The target is a PAP2 family phosphatase from Bacteroidota.

Target sequence: MRNLNLLFAFLITLNSFSQNAEVRFLKSCNKPNMPIWDKTMEGVSFSVYPAMPLTVGGIWAYGYFNKDHEMMRNGYKSAIAISFANGLSYGLKAAIKRDRPFVTHPNDITQKTHVGPLSFPSGHTTAAFATATALTLSTKKWQFAVPAYAYAGLVGYSRMRLGVHYPSDVLGGMIIGIGSGLLTWQIDKWIRGSKTP

Starting binder sequence: MKEDFKKFLDFLVFMTKKTLKNLKNTKDPEEQIINTILTIFYLTTLLFITEDSEGEDKEKYEKIFKKLTKELIKTVIKKLKQ

Predicted starting complex, target first:
């Protein structure tokens, strides 16, 4: 009896510590208010919107002008990967309905940009990592992969700096984005690779 | 909503309508697939951006999204029957 109660108390304490650690980490990203830096991070976040069509269009256009039909196909695969990632992110937001950090912890976290109500997963992070993965798988060159993932990481950080996502939202977006790109390329291999040893 | 942001949303709407028109007008199966992929891509991008928007502009683009999504579904069903 007493040992079971001590185990419950320990498990409750451990869970509370983990949640407090996530919020403390987010607070360290979010504070203090730094107007120039915060505005810059808002710009980094918004850059995801044009980055998607520019990456898809750029991959395709490079293939078209170099008569590289595989690269043109990579443009279409990039569109599929990013679309699937964004659609999955949207569906998970609707299913999970997680409140944002500034709603649940208003004394610790400051909202620094406008967002909708649903926190998990981070849509900007999902899109950035899907785009980075598609570009990486299309080009297969570290000269594109390293800057693309550095950018996607900065987008993820920007969401925490702006106080609109938990670290776990960012991690979820990263997994969905990378996973969507990898899945798209793997499905294409299955469709085509039954002809390759 | 910032003026540059609205211009980008209008660009997405324009591109969605363009690829959907191409889909309607082509009988080539490869072109049908490509234009369907691109229409879905522009629609999911529009949806993604609209989710973080506020006010009257959000309602405007949500209405456009729903209309174009219904039109896409109708067009794809029609193409599958051919």
């Amino acid at each position: 009896m007493r040992n079971l109660n001590l185990l419950f108390a320990f498990l409750i304490t451990l869970n509370s510590f983990s949640q407090n650690a996530e919020v403390r980490f987010l607070k360290s990203c979010n504070k203090p208010n730094m107007p120039i830096w915060d505005k810059t991070m808002e710009g980094v976040s918004f850059s995801v919107y044009p980055a998607m069509p520019l990456t898809v269009g750029g991959i395709w256009a490079y293939g078209y002008f170099n008569k590289d039909h595989e690269m043109m196909r990579n443009g279409y695969k990039s569109a599929i990967a990013i679309s699937f990632a964004n659609g999955l992110s949207y569906g998970l937001k609707a299913a999970i309905k997680r409140d944002r950090p500034f709603v649940t912890h208003p004394n610790d976290i400051t909202q620094k940009t406008h967002v909708g109500p649903l926190s998990f997963p981070s849509g900007h992070t999902t899109a950035a990592f899907a785009t980075a993965t598609a570009l990486t798988l299309s080009t297969k060159k570290w000269q594109f992969a390293v800057p693309a993932y550095a950018y996607a990481g900065l987008v993820g950080y920007s969401r925490m700096r702006l106080g609109v996502h938990y670290p776990s939202d960012v991690l979820g977006g990263m997994i969905i984005g990378i996973g969507s790109g990898l899945l798209t390329w793997q499905i294409d291999k299955w469709i085509r690779g039954s002809k390759t040893p | 909503m910032k003026e540059d942001f609205k211009k980008f949303l209008d660009f997405l709407v324009f591109m969605t309508k363009k690829t959907l028109k191409n889909l309607k007008n082509t009988k080539d199966p490869e072109e049908q697939i490509i234009n369907t992929i691109l229409t879905i891509f522009y629609l999911t991008t529009l949806l993604f951006i609209t989710e973080d928007s506020e006010g009257e502009d959000k309602e405007k683009y949500e209405k456009i999204f729903k209309k174009l999504t219904k039109e896409l579904i109708k067009t794809v069903i029609k193409k599958l029957k051919q």

Nothing here was measured: every structure and every outcome is a prediction.

## Variant 1

F8M/F48H underperforms the starting binder in silico. The binder docks differently, and Met8 loses the packing that Phe8 had against target Tyr49, Pro50 and Pro53. Binder Phe48 lay against target Tyr49, Met52, Gly123, His124 and Ala127, whereas the more polar histidine meets only Phe46 and Tyr49. The starting binder remains the working design.

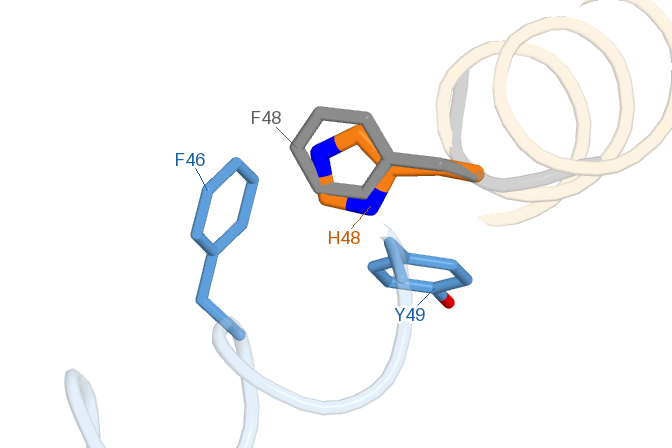
F48H near target Phe46 and Tyr49, with the old binder laid onto the new pose (old side chain gray, new orange, target residues blue). Here and below, any dashes link polar atoms that lie close in one sampled model; the text counts only contacts that most of the models share.

## Variant 2

I40R/F41L is computed to be strongly unfavorable, leaving no reliable binding pose. Binder Ile40 only grazed target Ser83, but Phe41 filled a hydrophobic patch formed by target Met52, Pro53, Val56, Ala79 and Ile82. Removing that ring, adding a charge beside it, or both could be responsible.

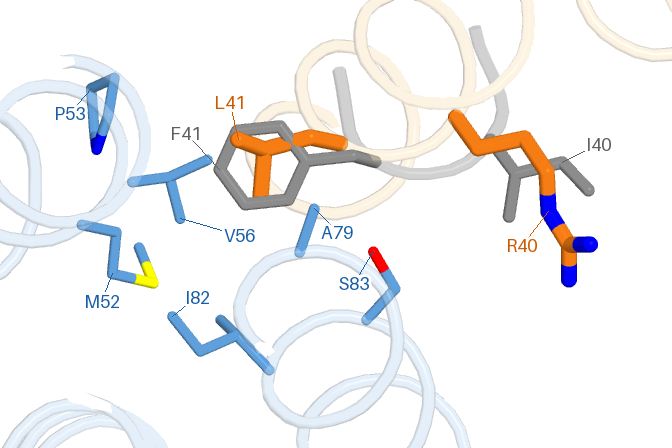
I40R and F41L with target Met52, Pro53, Val56, Ala79, Ile82 and Ser83.

## Variant 3

E54K is predicted to be harmful. This binder loop residue still rests against target His114 but no longer hydrogen-bonds to it. Lysine cannot accept a hydrogen bond as glutamate does, which may explain the cost.

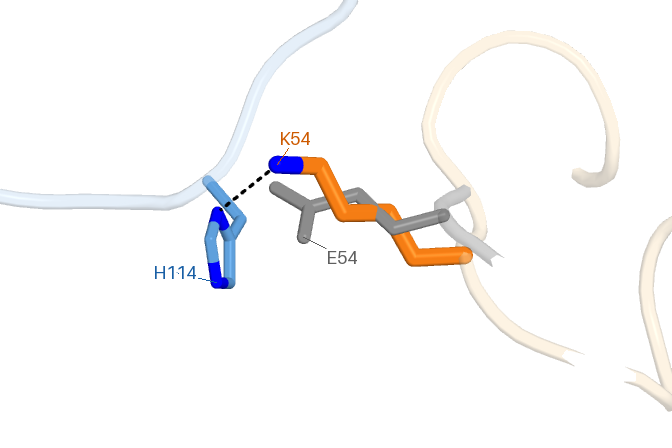
E54K beside target His114.

## Variant 4

F8M/F48Q outperforms the working design in silico by a wide margin and replaces it. Binder Met8 preserves the packing on target Tyr49, Pro50 and Pro53. Binder Gln48 stays against target Tyr49 and trades the ring's other contacts for hydrogen bonds to Asn86 and the Gly123 backbone. The binder's N-terminus gains contacts with target Glu42 and Phe46, while its Asp52 loses a salt bridge to target Arg100.

Variant 1 differs only at position 48, so glutamine is clearly preferred over histidine, perhaps because its flexible amide better fits this partly polar site.

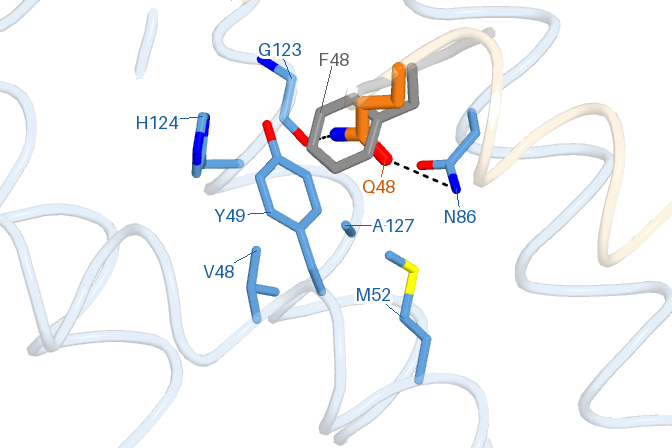
F48Q among target Tyr49, Met52, Asn86, Gly123, His124 and Ala127.

## Variant 5

I40Y/D52L is predicted to be very harmful, and the binder cannot be placed with confidence. Leucine cannot make the hydrogen bond from binder Asp52 to target Tyr49, and a bulky ring at position 40 may crowd target Ser83. The two effects cannot be separated.

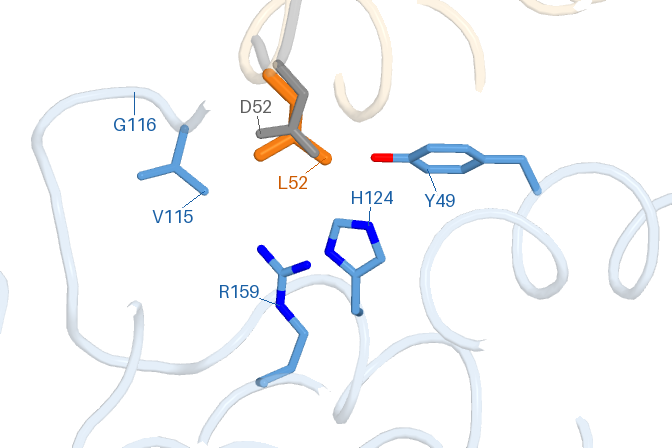
D52L laid onto the earlier pose, with target Tyr49, Val115, Gly116, His124 and Arg159.

## Variant 6

I49V is computed to be favorable and is carried forward. Both side chains pack against target Tyr49 from the binder's second helix. Valine is one carbon smaller, but the unchanged contact does not explain the gain.

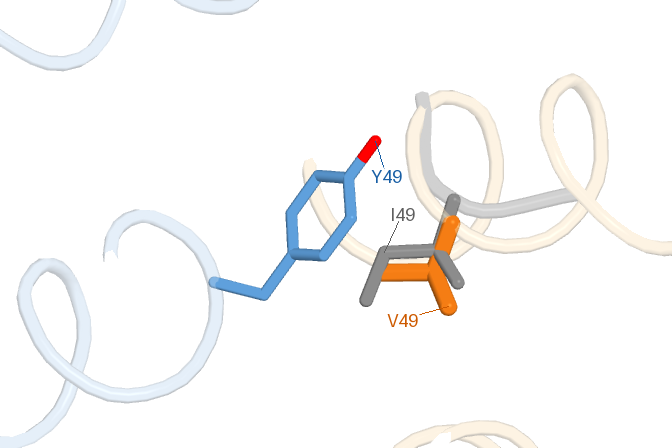
I49V against target Tyr49.

## Variant 7

D4P is predicted to be harmless but brings no gain, and is not kept. Proline, often tolerated near the start of a helix, touches target Phe46 as aspartate did. Target Tyr49 loses packing with binder Phe5 and gains it with Asp52.

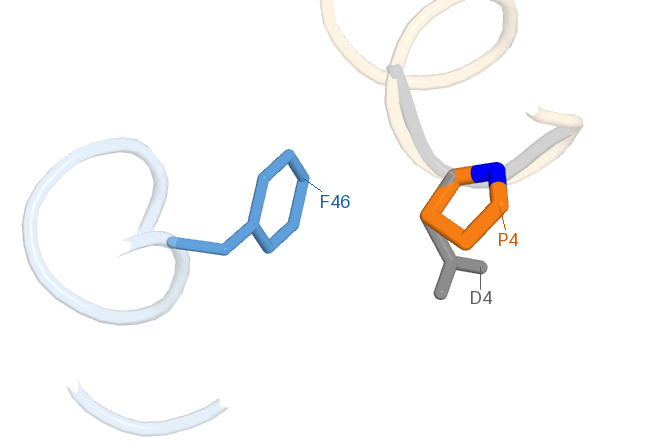
D4P beside target Phe46.

## Variant 8

Y42F performs on a par with the working design in silico and is not adopted. With or without its hydroxyl, this second-helix ring only brushes target Pro53.

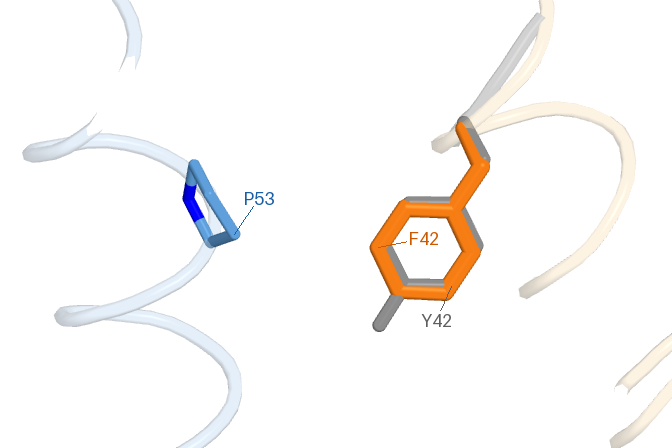
Y42F near target Pro53.

## Variant 9

The computed effect of F5L is neutral, so Phe5 stays. Leucine reaches the same target residues, Phe46 and Tyr49, suggesting that this first-helix position does not need an aromatic ring.

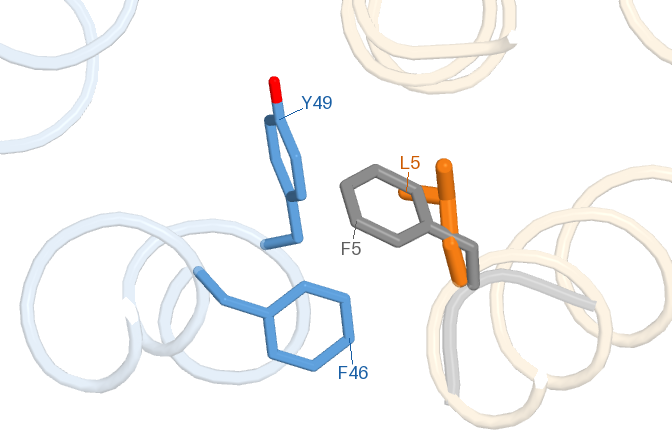
F5L with target Phe46 and Tyr49.

## Variant 10

F41V/D52E underperforms badly in silico. Binder Val41 keeps target Met52, Pro53 and Ala79 but falls short of Val56 and Ile82, and the backbone hydrogen bond to Ser83 disappears. Binder Glu52 exchanges hydrogen bonds with target Tyr49 and His124 for a salt bridge to Arg100 and a hydrogen bond to the Gly116 backbone. An underfilled hydrophobic patch is a plausible cause, though neither substitution is tested alone.

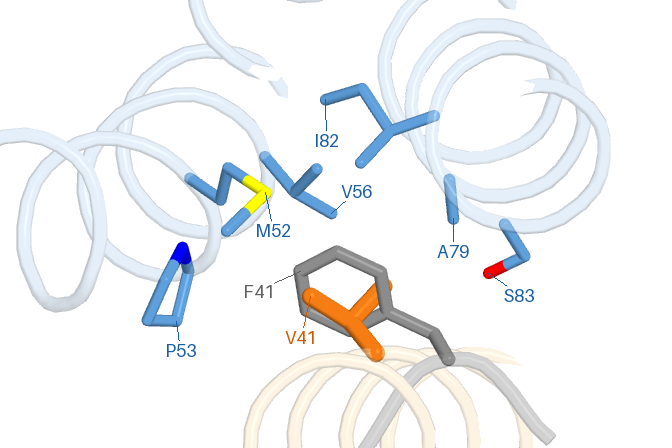
F41V with target Met52, Pro53, Val56, Ala79, Ile82 and Ser83.

## Variant 11

F5M makes no appreciable predicted difference and is set aside. Methionine holds target Phe46 but releases Tyr49, so that contact appears dispensable for binder position 5.

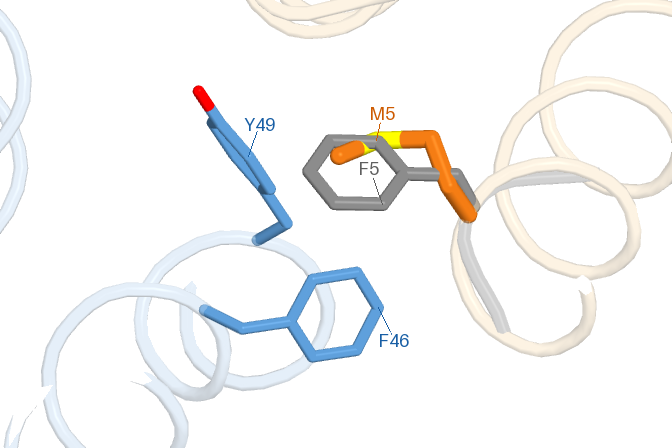
F5M with target Phe46 and Tyr49.

## Variant 12

D10K/Y42F/T45I is predicted to be helpful, and all three substitutions enter the working design. Binder Thr45 only skimmed target Tyr49 and Met52, whereas the larger, nonpolar isoleucine packs against Met52. Nearby, binder Thr44 gains a hydrogen bond to target Asn86, while Gln48 loses its bond to target Gly123.

Binder position 10 has no lasting target contact, and Y42F alone was neutral. T45I is therefore the likeliest contributor, although it is not isolated.

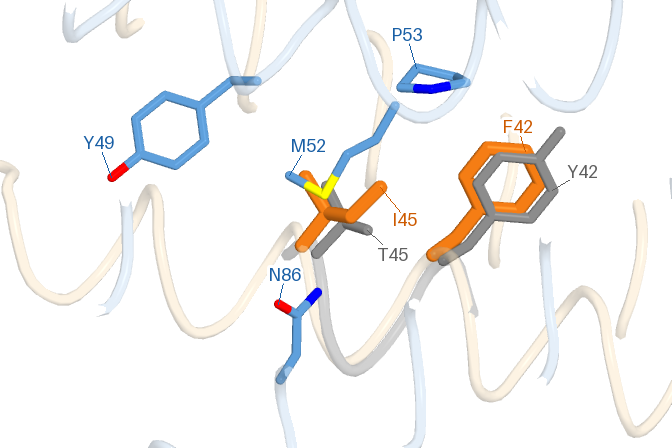
T45I and Y42F with target Tyr49, Met52, Pro53 and Asn86.

## Variant 13

F41K/I45N is computed to be highly unfavorable. The binder shifts to another pose in which neither new residue keeps a stable hold on the target. Both old side chains covered the hydrophobic surface around target Met52, where burying a charge and a polar amide would probably be costly.

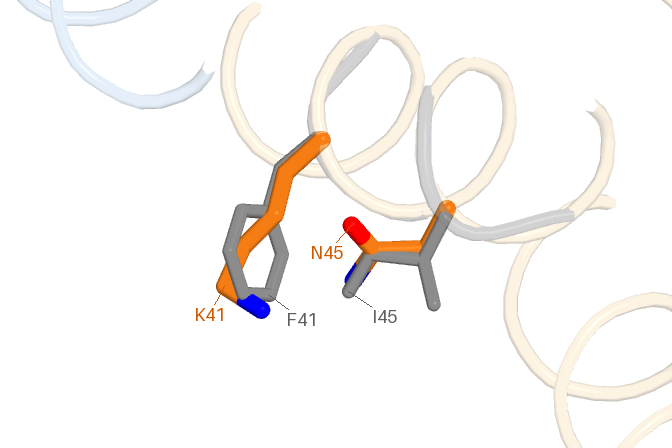
F41K and I45N, with the old binder laid onto the new pose and no target residue close enough to draw.

## Variant 14

In silico, F5Y/D28N/Q48M roughly matches the working design, which stays unchanged. Binder Tyr5 retains target Phe46, and loop position 28 makes no steady contact either way. Binder Met48 packs against target Tyr49 and Asn86 without glutamine's hydrogen bond, suggesting that this bond is not essential.

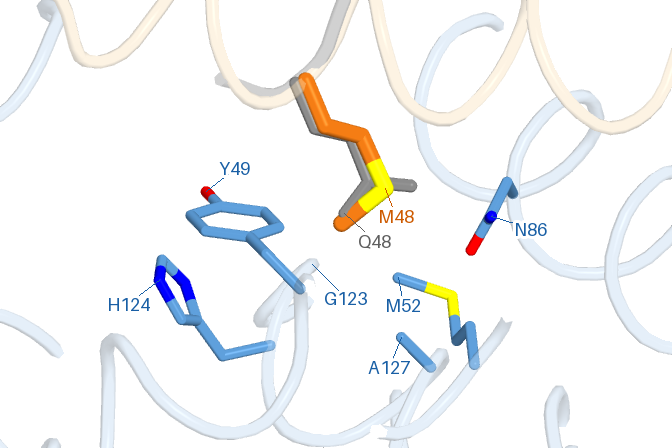
Q48M among target Tyr49, Met52, Asn86, Gly123, His124 and Ala127.

## Variant 15

M8F/I45T/Q48M is predicted to be harmful. Binder Phe8 touches target Pro53 instead of Phe46, and Thr45 scarcely reaches target Met52. Target Asn86 loses its hydrogen bonds to binder positions 44 and 48. Because Met48 was tolerated in variant 14, the reversions at 8 and 45 are the likelier causes, though the combination may matter.

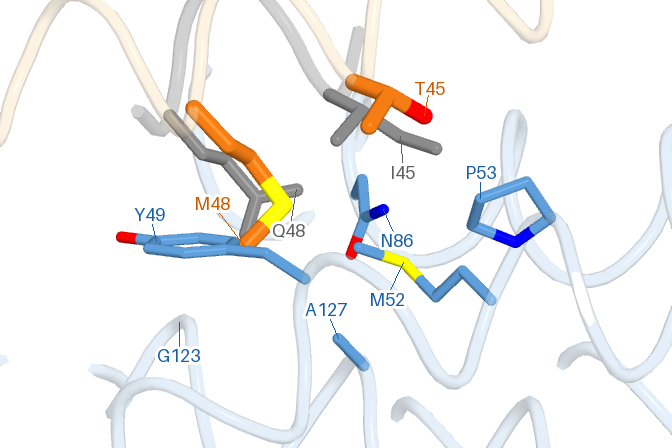
Q48M and I45T with target Tyr49, Met52, Pro53, Asn86, Gly123 and Ala127.

## Variant 16

F5Y/Q48E/D52S severely underperforms in silico, with no dependable pose. Binder Tyr5 was tolerated earlier, which points toward the other substitutions. Glu48 may bury a charge beside target Tyr49 and Asn86, and serine may be too short to reproduce the hydrogen bonds from binder Asp52 to target Tyr49 and His124.

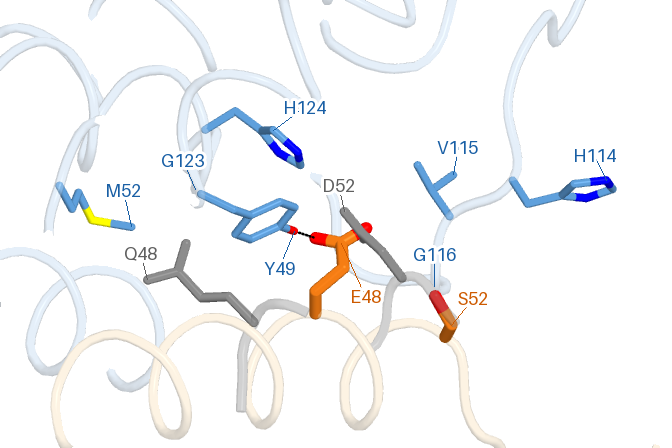
Q48E and D52S with target Tyr49, Met52, His114, Val115, Gly116, Gly123 and His124.

## Variant 17

M1F/L47I is computed to be neutral and is not retained. Binder Phe1 keeps target Glu42 and swaps Phe46 for Lys39 and Gly43. Binder Ile47 leans on target Tyr90 just as leucine did.

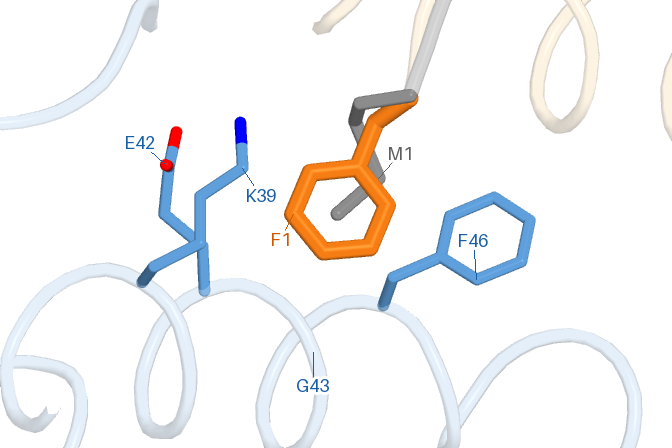
M1F with target Lys39, Glu42, Gly43 and Phe46.

## Final design and target preferences

The best design is variant 12, which carries F8M/D10K/Y42F/T45I/F48Q/I49V. It far outperforms the starting binder in silico, and its interface is predicted with confidence.

Final binder sequence: MKEDFKKMLKFLVFMTKKTLKNLKNTKDPEEQIINTILTIFFLTILLQVTEDSEGEDKEKYEKIFKKLTKELIKTVIKKLKQ

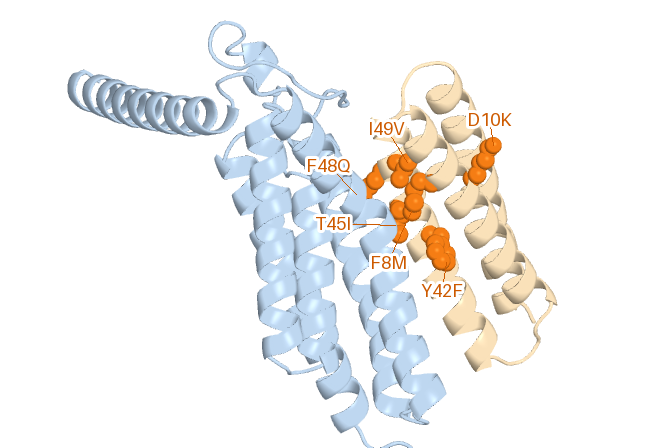
The final complex, with the target pale blue, the binder pale orange and side chains that differ from the start as orange spheres.

The predictions favor a binder whose second helix carries the core of the interface. A large hydrophobic residue, Phe41, covers target Met52, Pro53, Val56, Ala79 and Ile82, with nonpolar Ile45 alongside. Binder Ile34, Ile37 and Leu47 extend the packing to target Tyr76, Ile80 and Tyr90.

Further along the binder, the preferences become more polar. Position 48 suits a flexible, uncharged side chain near target Tyr49 and Asn86, with glutamine retained and methionine apparently tolerated. Valine is favored over isoleucine at 49. Asp52 hydrogen-bonds to target Tyr49 and His124, and Glu54 sits against target His114. On the first helix, Met8 packs against target Phe46, Tyr49 and Pro50, while position 5 accepts several hydrophobic side chains.

The predictions argue against histidine at binder position 48 and lysine at 54. On the less direct evidence of combined substitutions, they also disfavor smaller or charged residues at 41, polar residues at 45, arginine or tyrosine at 40, a negative charge at 48, and replacing Asp52.